# Redesigning a minibinder against a plasmid stabilization protein, one change at a time

The target is a plasmid stabilization protein from a Pseudonocardiales bacterium.

Target sequence: MPEVRIERAASKDLKRIGPGPERNRIVAGLRRLAEDAPNLDIKTIAGAVPGWFRLRIGEYRICYYRARHDGPDGPTTIYAVERIVPCGAFDAAAVSLPGQR

Starting binder, the first running best: QELTQLSDNEFEFIFNDEDGKQYIFWFSVSNKNYTVEDLIEFFEKHPVNSPDDAISAALEFLDKFDDDDDDDDDDDDFEIYIKVIR

Computed backbone of the complex, before any changes:
Amino acid sequence: MPEVRIERAASKDLKRIGPGPERNRIVAGLRRLAEDAPNLDIKTIAGAVPGWFRLRIGEYRICYYRARHDGPDGPTTIYAVERIVPCGAFDAAAVSLPGQR
Amino acid sequence: QELTQLSDNEFEFIFNDEDGKQYIFWFSVSNKNYTVEDLIEFFEKHPVNSPDDAISAALEFLDKFDDDDDDDDDDDDFEIYIKVIR
């Protein structure tokens, strides 16, 4: 089963969005990602280092890195969520993701 | 659901959703503006029945206790991990 990690920067992004229906939808999207739910709107991030994806929730883009880790219980998928930004901020956030050149 | 302290700044609890799936909710907080008692008291008021509830409760806590009075980004160290365990 996958693990979803909401990293420090994404946690601050969620705080900046503030309470409301949009944050509630983002949070529900994170739950669905943790469940590997079908029909999620996921694409690779063009120009980013391989392994980065964005999940579209309404006006927001959840930028996460997908890692596979072989643990004692077998392979584990980790979704490391780094940024959660409105669509207008997506290009800037994408170039700032960790591990870019 | 019962909050377990793993270290000075790491906490977890296990909960079940309405479908019977079991989750572990782990989070790490920087202890600058609040205490373990603040955390316990807050989560007693926010029953958790889903991963959505767990994330929302943690964010509401952060909104309430670690607000703009402190402009330093390091004061908002908060990490959340969610894993399905059953």

Every structure and every binding outcome described here was computed, not measured in a laboratory.

## 1. D67→E

D67 sat in the binder's long acidic loop, where it made only slight contact with the target's K15. The change to glutamate kept the negative charge and lengthened the side chain by one carbon. Predicted affinity stayed about level, and the running best was kept. E67 had no lasting contact with the target. Since the original contact was so slight, there was probably little to lose here.

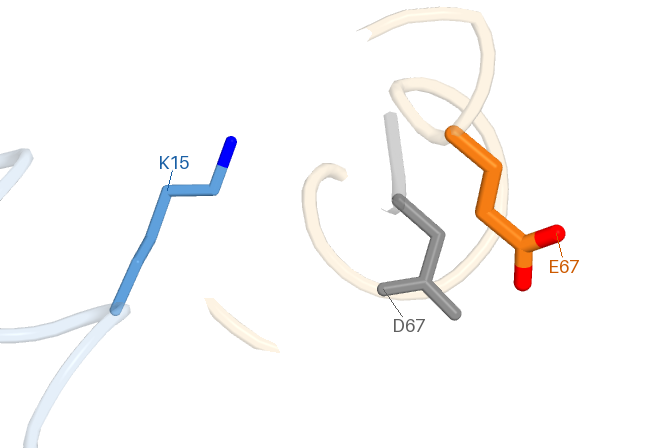
Close-up of D67→E near the target's K15, with the old side chain in gray, the new one in orange and the target's residues in blue. Only one of the repeated predictions is pictured each time, with dashes for its possible hydrogen bonds; the discussion ignores those that don't recur across predictions.

## 2. I82→H

I82 lay on the binder's last strand, where its backbone hydrogen-bonded with the backbone of the target's V4. Histidine replaced a greasy side chain with a more polar ring. By the model, this design was less likely to bind, so I82 stayed. The new side chain could not be placed reliably, which leaves no contacts to interpret. Histidine's polarity may suit this position poorly, with the target's V4 and A34 nearby.

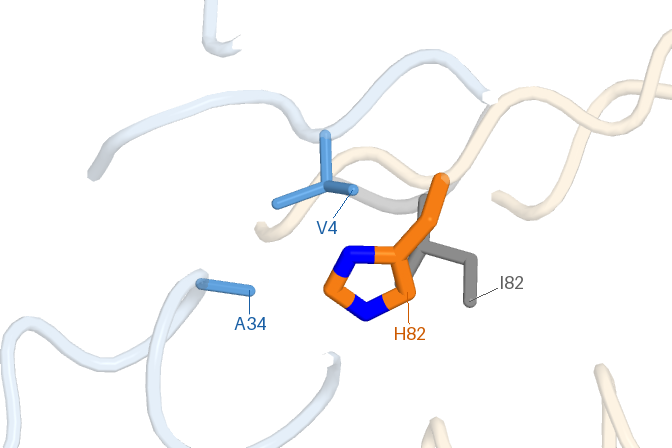
Close-up of I82→H with the target's V4 and A34.

## 3. I80→M

Two residues back on the same strand, I80 paired backbone to backbone with the target's I6 and also rested its side chain against it. Methionine is hydrophobic too, but longer and unbranched. The model rated this design far more likely to bind, and M80 entered the running best. M80 kept both the backbone pairing and the side-chain contact with I6. The listed contacts therefore do not explain so large a gain; methionine's longer, more flexible chain may simply fit better against this nonpolar neighbor.

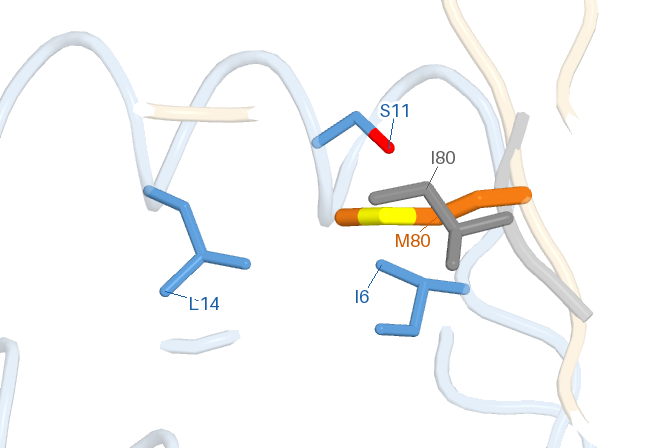
Close-up of I80→M with the target's I6, S11 and L14.

## 4. F78→E / I82→T

This design, built on M80, changed two residues of the last strand together. F78 hydrogen-bonded through its backbone to the target's S11 and lay against that residue; I82 held its backbone pairing with V4. Glutamate brought a charge to the first position, and threonine a smaller, more polar side chain to the second. Predicted affinity fell sharply, and both changes were dropped. Neither new residue could be placed with any certainty. Losing two hydrophobic side chains at once is a plausible cause, but the design cannot show which loss mattered more.

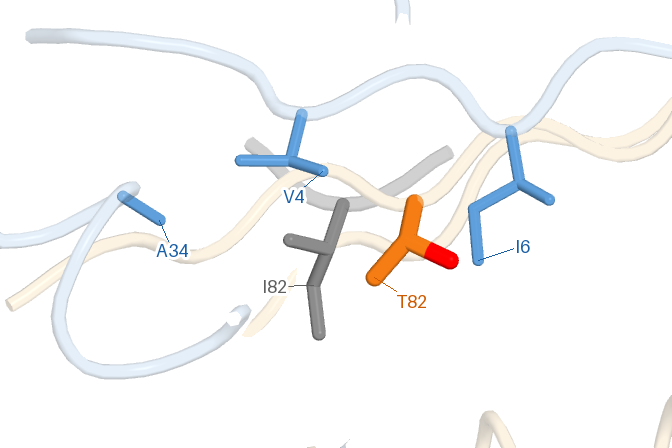
Close-up of the I82→T half of the design, with the target's V4, I6 and A34.

## 5. Y81→R

Y81, between M80 and I82, lay against the target's E3 and R5. Arginine exchanged its aromatic ring for a long, positively charged chain. This design was more likely to bind, by the model, and R81 joined M80 in the running best. R81 still lay against the target's R5, although the two positive charges were close together. That contact alone would not predict a gain. Attraction to the negative charge of nearby E3 may outweigh the repulsion, though no salt bridge appeared.

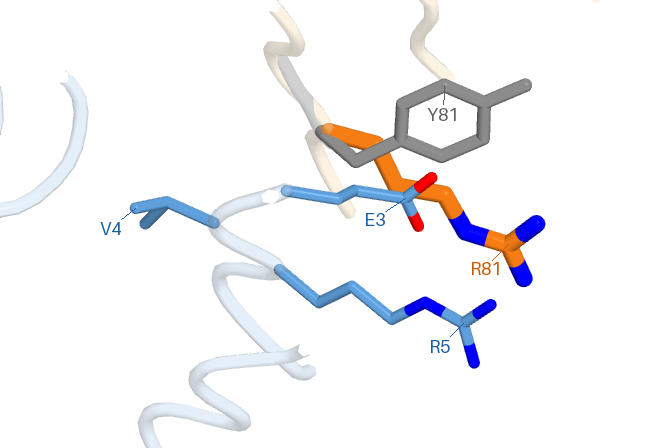
Close-up of Y81→R with the target's E3, V4 and R5.

## 6. D52→E

D52, on the binder's second helix, formed a salt bridge with the target's R31 and touched V27. Glutamate offered the same charge on a longer chain. Predicted affinity was essentially unchanged, so D52 remained. E52 reproduced every one of the old contacts, salt bridge included. Either acid seems able to answer the positive charge of R31.

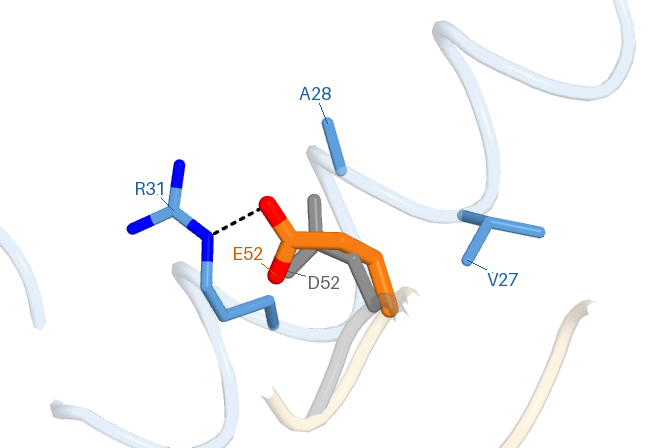
Close-up of D52→E with the target's V27, A28 and R31.

## 7. Y23→W

Y23, on the binder's third strand, brushed the target's E35 in the running best. Tryptophan kept the aromatic character and added bulk, but gave up the hydroxyl group. The model saw no real difference, and Y23 was retained. W23 made fuller contact, reaching both A34 and E35, while D76 of the binder gained a backbone hydrogen bond to the target's R8. The larger aromatic surface probably accounts for the broader contact, yet it brought no predicted benefit.

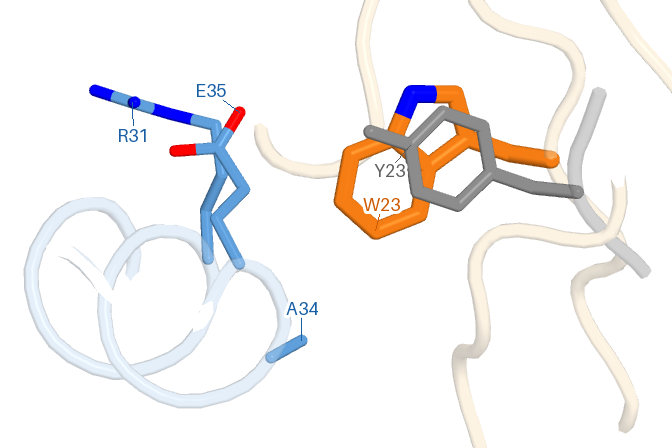
Close-up of Y23→W with the target's R31, A34 and E35.

## 8. D77→W

D77, at the end of the acidic loop, formed a salt bridge with the target's R8. Tryptophan removed the negative charge and put a large aromatic ring in its place. Predicted affinity held steady, and D77 stayed in the running best. W77 lay against R8, while the binder's neighboring E79 picked up a salt bridge with that same arginine. The new contacts may have made up for the lost charge pair.

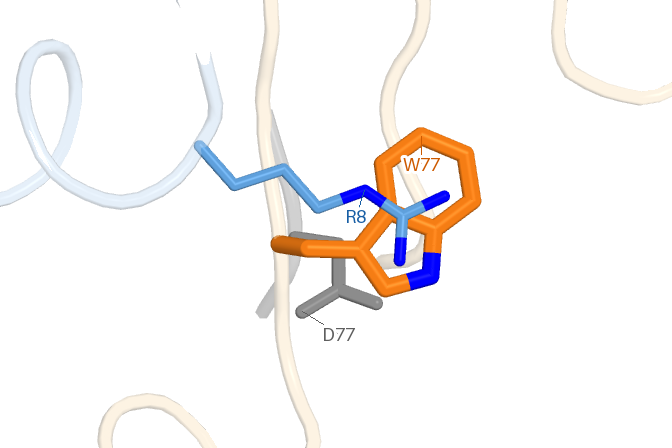
Close-up of D77→W beside the target's R8.

## 9. I55→L

I55 faced the target from the second helix, its side chain against I6 and V27. Leucine is equally hydrophobic, with its branch placed differently. The two versions were about equally likely to bind, by the model, and I55 was kept. L55 preserved both contacts and added one with the target's L30. Swapping one greasy side chain for another of the same size probably changed little overall.

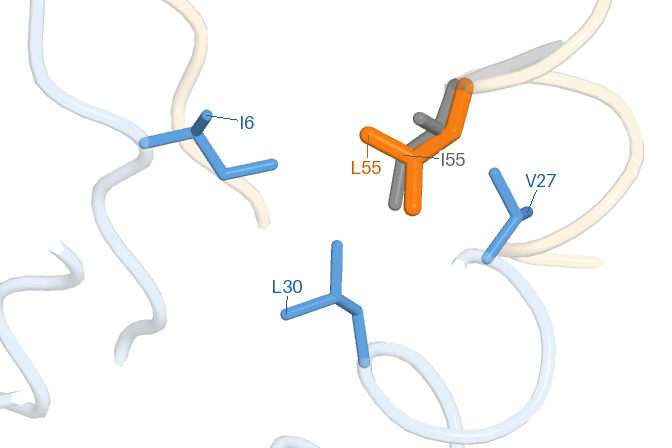
Close-up of I55→L with the target's I6, V27 and L30.

## 10. I82→L

Position 82 was revisited, with I82 still paired to the backbone of the target's V4. This time the replacement, leucine, was hydrophobic. Predicted affinity barely moved, so isoleucine remained. L82 kept the pairing and added contact with A34, and the binder's D52 newly touched A28. Compared with the poorer result for histidine, this suggests that position 82 tolerates a change of shape better than a gain in polarity.

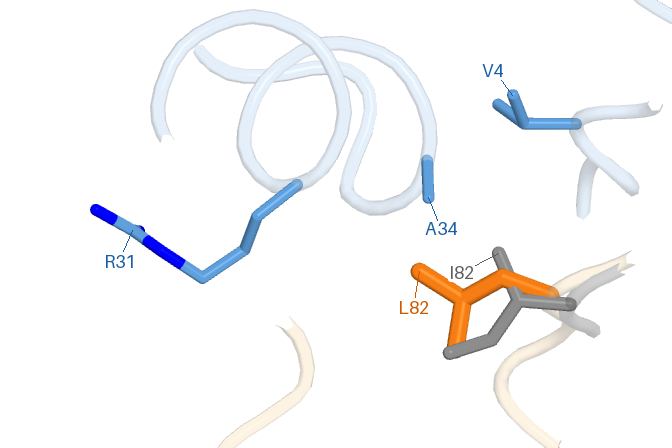
Close-up of I82→L with the target's V4, R31 and A34.

## 11. V84→L

V84, near the end of the last strand, rested against the target's M1. Leucine enlarged the side chain while keeping it nonpolar. The design was neither more nor less likely to bind, by the model, and V84 stayed. L84 kept the contact with M1, and elsewhere the binder's D76 formed a salt bridge with the target's K15. Both side chains are hydrophobic, so either can plausibly sit beside methionine.

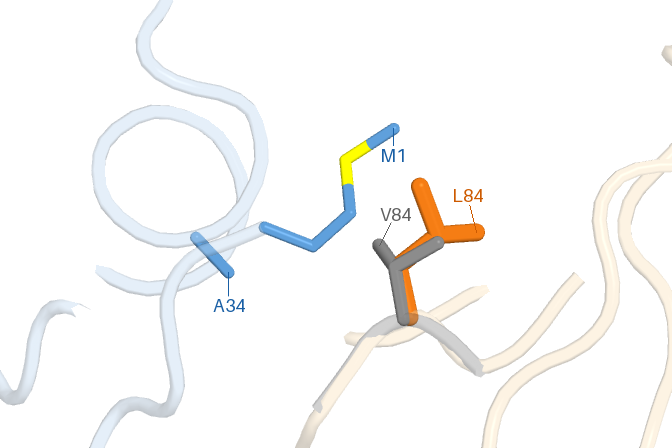
Close-up of V84→L with the target's M1 and A34.

## 12. K83→E

K83, also on the last strand, lay along the target's E3, a positive residue beside a negative one. Glutamate reversed the binder's charge. Predicted affinity decreased, and K83 was kept. E83 still touched E3, but now two negative charges were close together. Repulsion between them is the likely reason for the decline.

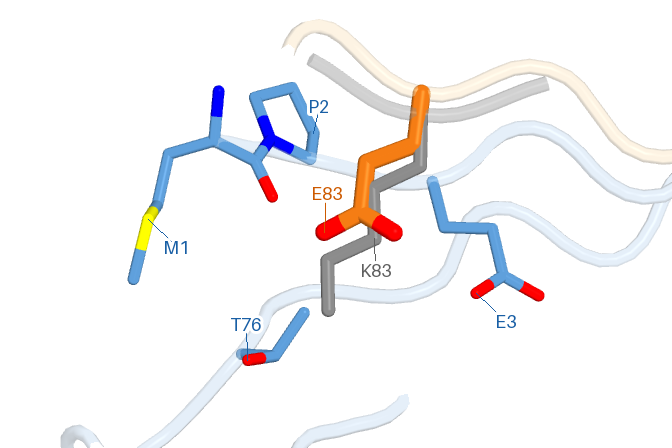
Close-up of K83→E with the target's M1, P2, E3 and T76.

## 13. S56→E / L59→R

Here two positions on the second helix changed together. S56 only grazed the target's V27, whereas L59 lay against L14 and R23. Glutamate introduced a negative charge at 56, and arginine a positive one at 59. By the model, the design was far less likely to bind, and neither change was carried forward. Neither side chain had a dependable position. Arginine in place of leucine would forfeit hydrophobic contact with L14 and bring a positive charge toward R23, a plausible problem, but the pair was never separated.

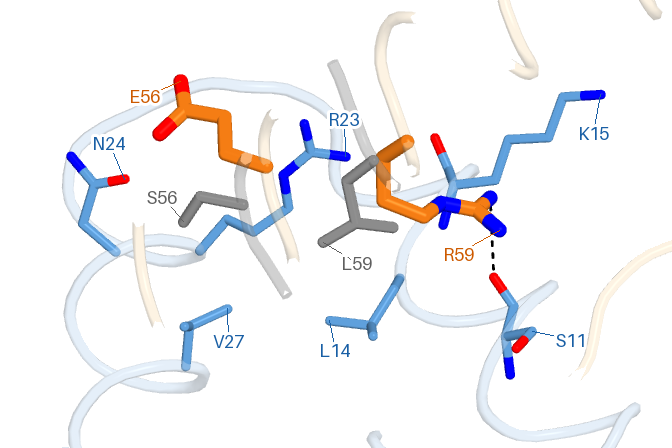
Close-up of S56→E and L59→R with the target's S11, L14, K15, R23, N24 and V27.

## 14. D66→L

D66, in the acidic loop, formed a salt bridge with the target's K15. Leucine removed the charge and left a nonpolar side chain. Despite that, predicted affinity was nearly identical, and D66 was retained. L66 only skimmed K15. This salt bridge may contribute little by itself, perhaps because the loop holds many other acids.

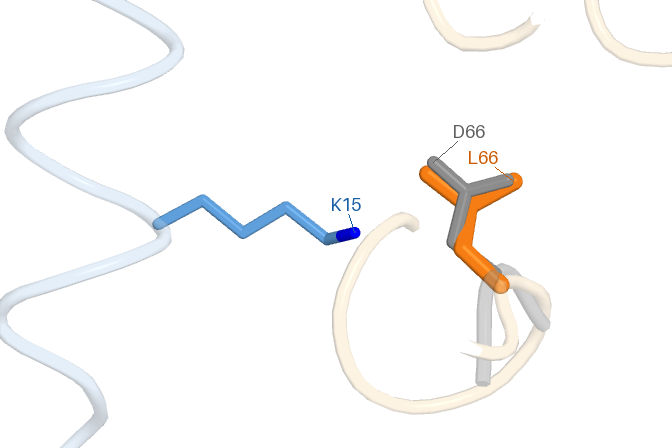
Close-up of D66→L beside the target's K15.

## 15. S56→N / D63→E

Two helix positions changed again. S56 still grazed the target's V27, and D63 formed a salt bridge with R23. Asparagine was a somewhat larger polar residue for 56; glutamate was a longer acid for 63. Predicted affinity increased, and both changes entered the running best, alongside M80 and R81. N56 lightly touched N24 as well as V27, and E63 preserved the salt bridge with R23. Both substitutions are mild and suit their surroundings, but the contacts do not reveal which one helped.

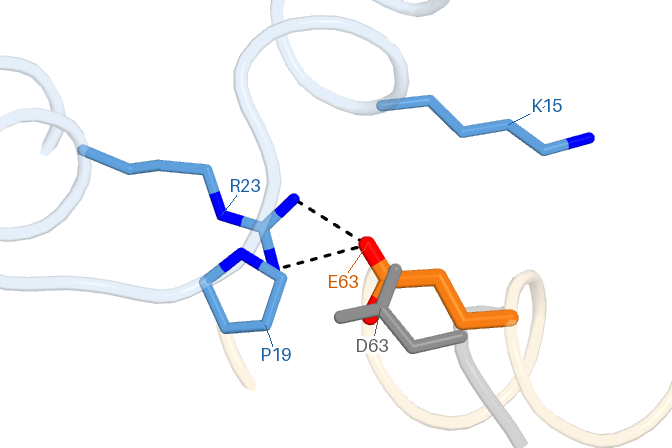
Close-up of the D63→E half of the design, with the target's K15, P19 and R23.

## 16. R81→Y

This design restored the original tyrosine at position 81 within the improved background. R81 touched the target's E3 and R5, with its positive charge close to that of R5. The model judged the design less likely to bind, so R81 stayed. Y81 touched the same two residues, but the binder's Y23 lost its hydrogen bond to E35 and E79 lost contact with R8. The result agrees with the earlier gain from arginine, and attraction to E3 remains a reasonable, unproven explanation.

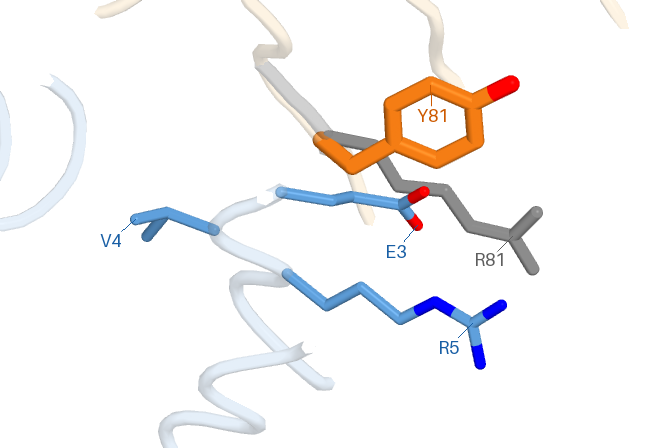
Close-up of R81→Y with the target's E3, V4 and R5.

## 17. Y23→N

In the current running best, Y23 formed a hydrogen bond to the target's E35. Asparagine is polar but much smaller, and it has no aromatic ring. Predicted affinity dropped steeply, and Y23 was kept. N23 had no lasting contact with the target, and the binder's E79 lost its contact with E7. Tryptophan had been tolerated here, so the missing aromatic bulk is a likelier culprit than the missing hydroxyl.

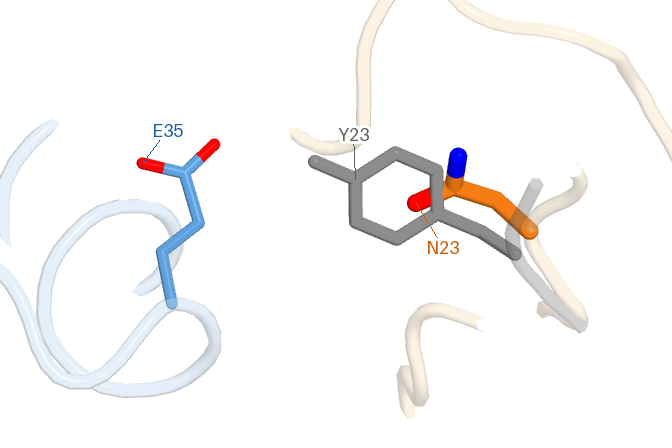
Close-up of Y23→N beside the target's E35.

## 18. K21→R

K21, on the third strand, just reached the target's E35. Arginine kept the positive charge on a different, larger head group. The design came out level with the running best in predicted affinity, and K21 stayed. R21 did form a salt bridge with E35. Opposite charges explain that contact, but one more salt bridge evidently need not improve the prediction.

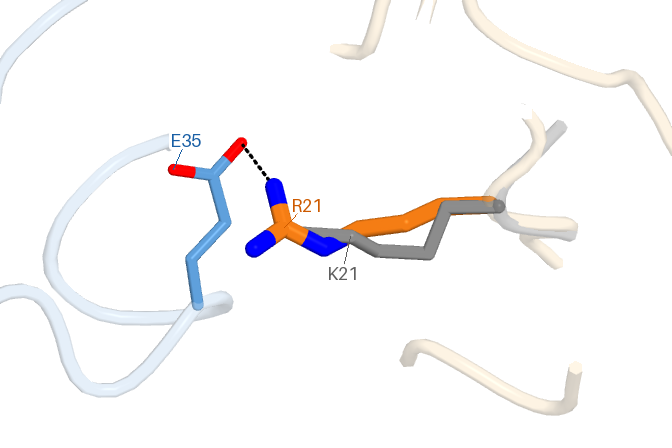
Close-up of K21→R beside the target's E35.

## 19. N56→Y / K83→N

This design paired a helix change with one on the last strand. N56 lightly touched the target's N24 and V27; K83 lay against E3. Tyrosine added a large aromatic ring at 56, and asparagine removed the positive charge at 83. By the model, binding became far less likely, and both changes were rejected. Y56 actually gained contact with N24 and V27, including hydrogen bonds to N24's side chain and backbone, while N83 still touched E3. However, the binder's L59 lost its contact with L14. Crowding by tyrosine and the lost charge at 83 are both possible causes, which this design cannot separate.

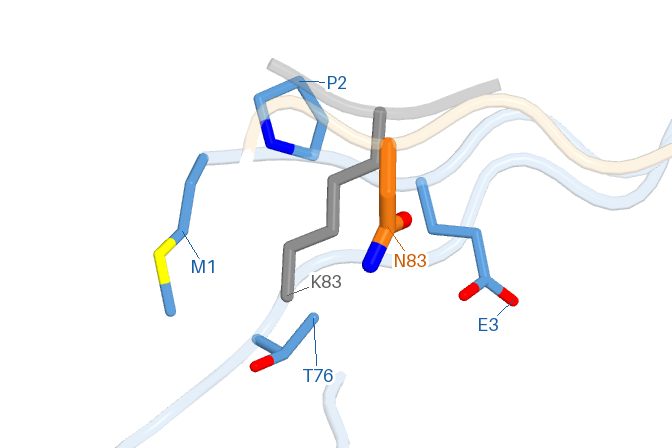
Close-up of the K83→N half of the design, with the target's M1, P2, E3 and T76.

## The final design

The overall best was the design carrying I80→M, Y81→R, S56→N and D63→E. The model rated it far more likely to bind than the starting binder.

Final binder sequence: QELTQLSDNEFEFIFNDEDGKQYIFWFSVSNKNYTVEDLIEFFEKHPVNSPDDAINAALEFLEKFDDDDDDDDDDDDFEMRIKVIR

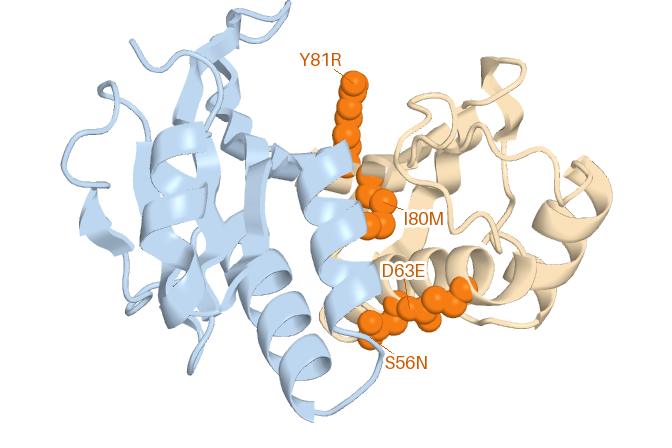
The whole final complex, with the target in pale blue, the binder in pale orange and the side chains that differ from the start shown as orange spheres.

## What this target wants from a binder

The predictions favor a last strand that pairs with the target's I6 and V4 through its backbone. Position 80 should be hydrophobic, with methionine clearly preferred over isoleucine. Position 82 accepts isoleucine or leucine; histidine was worse, and threonine appeared only in a poor double change. Arginine beat tyrosine at 81 in both backgrounds. At 83, near the target's E3, lysine is favored and glutamate is best avoided; asparagine remains uncertain because it was tested only alongside another change.

On the second helix, hydrophobic residues suit position 55, and an acid suits 52, facing R31. An acid at 63 can pair with R23, though the benefit of glutamate over aspartate was not isolated. Leucine at 59 is the safer choice, while large or charged residues at 56 carry a warning, since both appeared only in failed pairs.

Position 23 needs an aromatic side chain near E35, not a small polar one. The acidic loop complements the target's R8 and K15, but single changes at 66, 67 and 77 were tolerated. The broader lesson is that extra contacts do not guarantee a better prediction: matching charge and keeping greasy surfaces greasy were more dependable guides.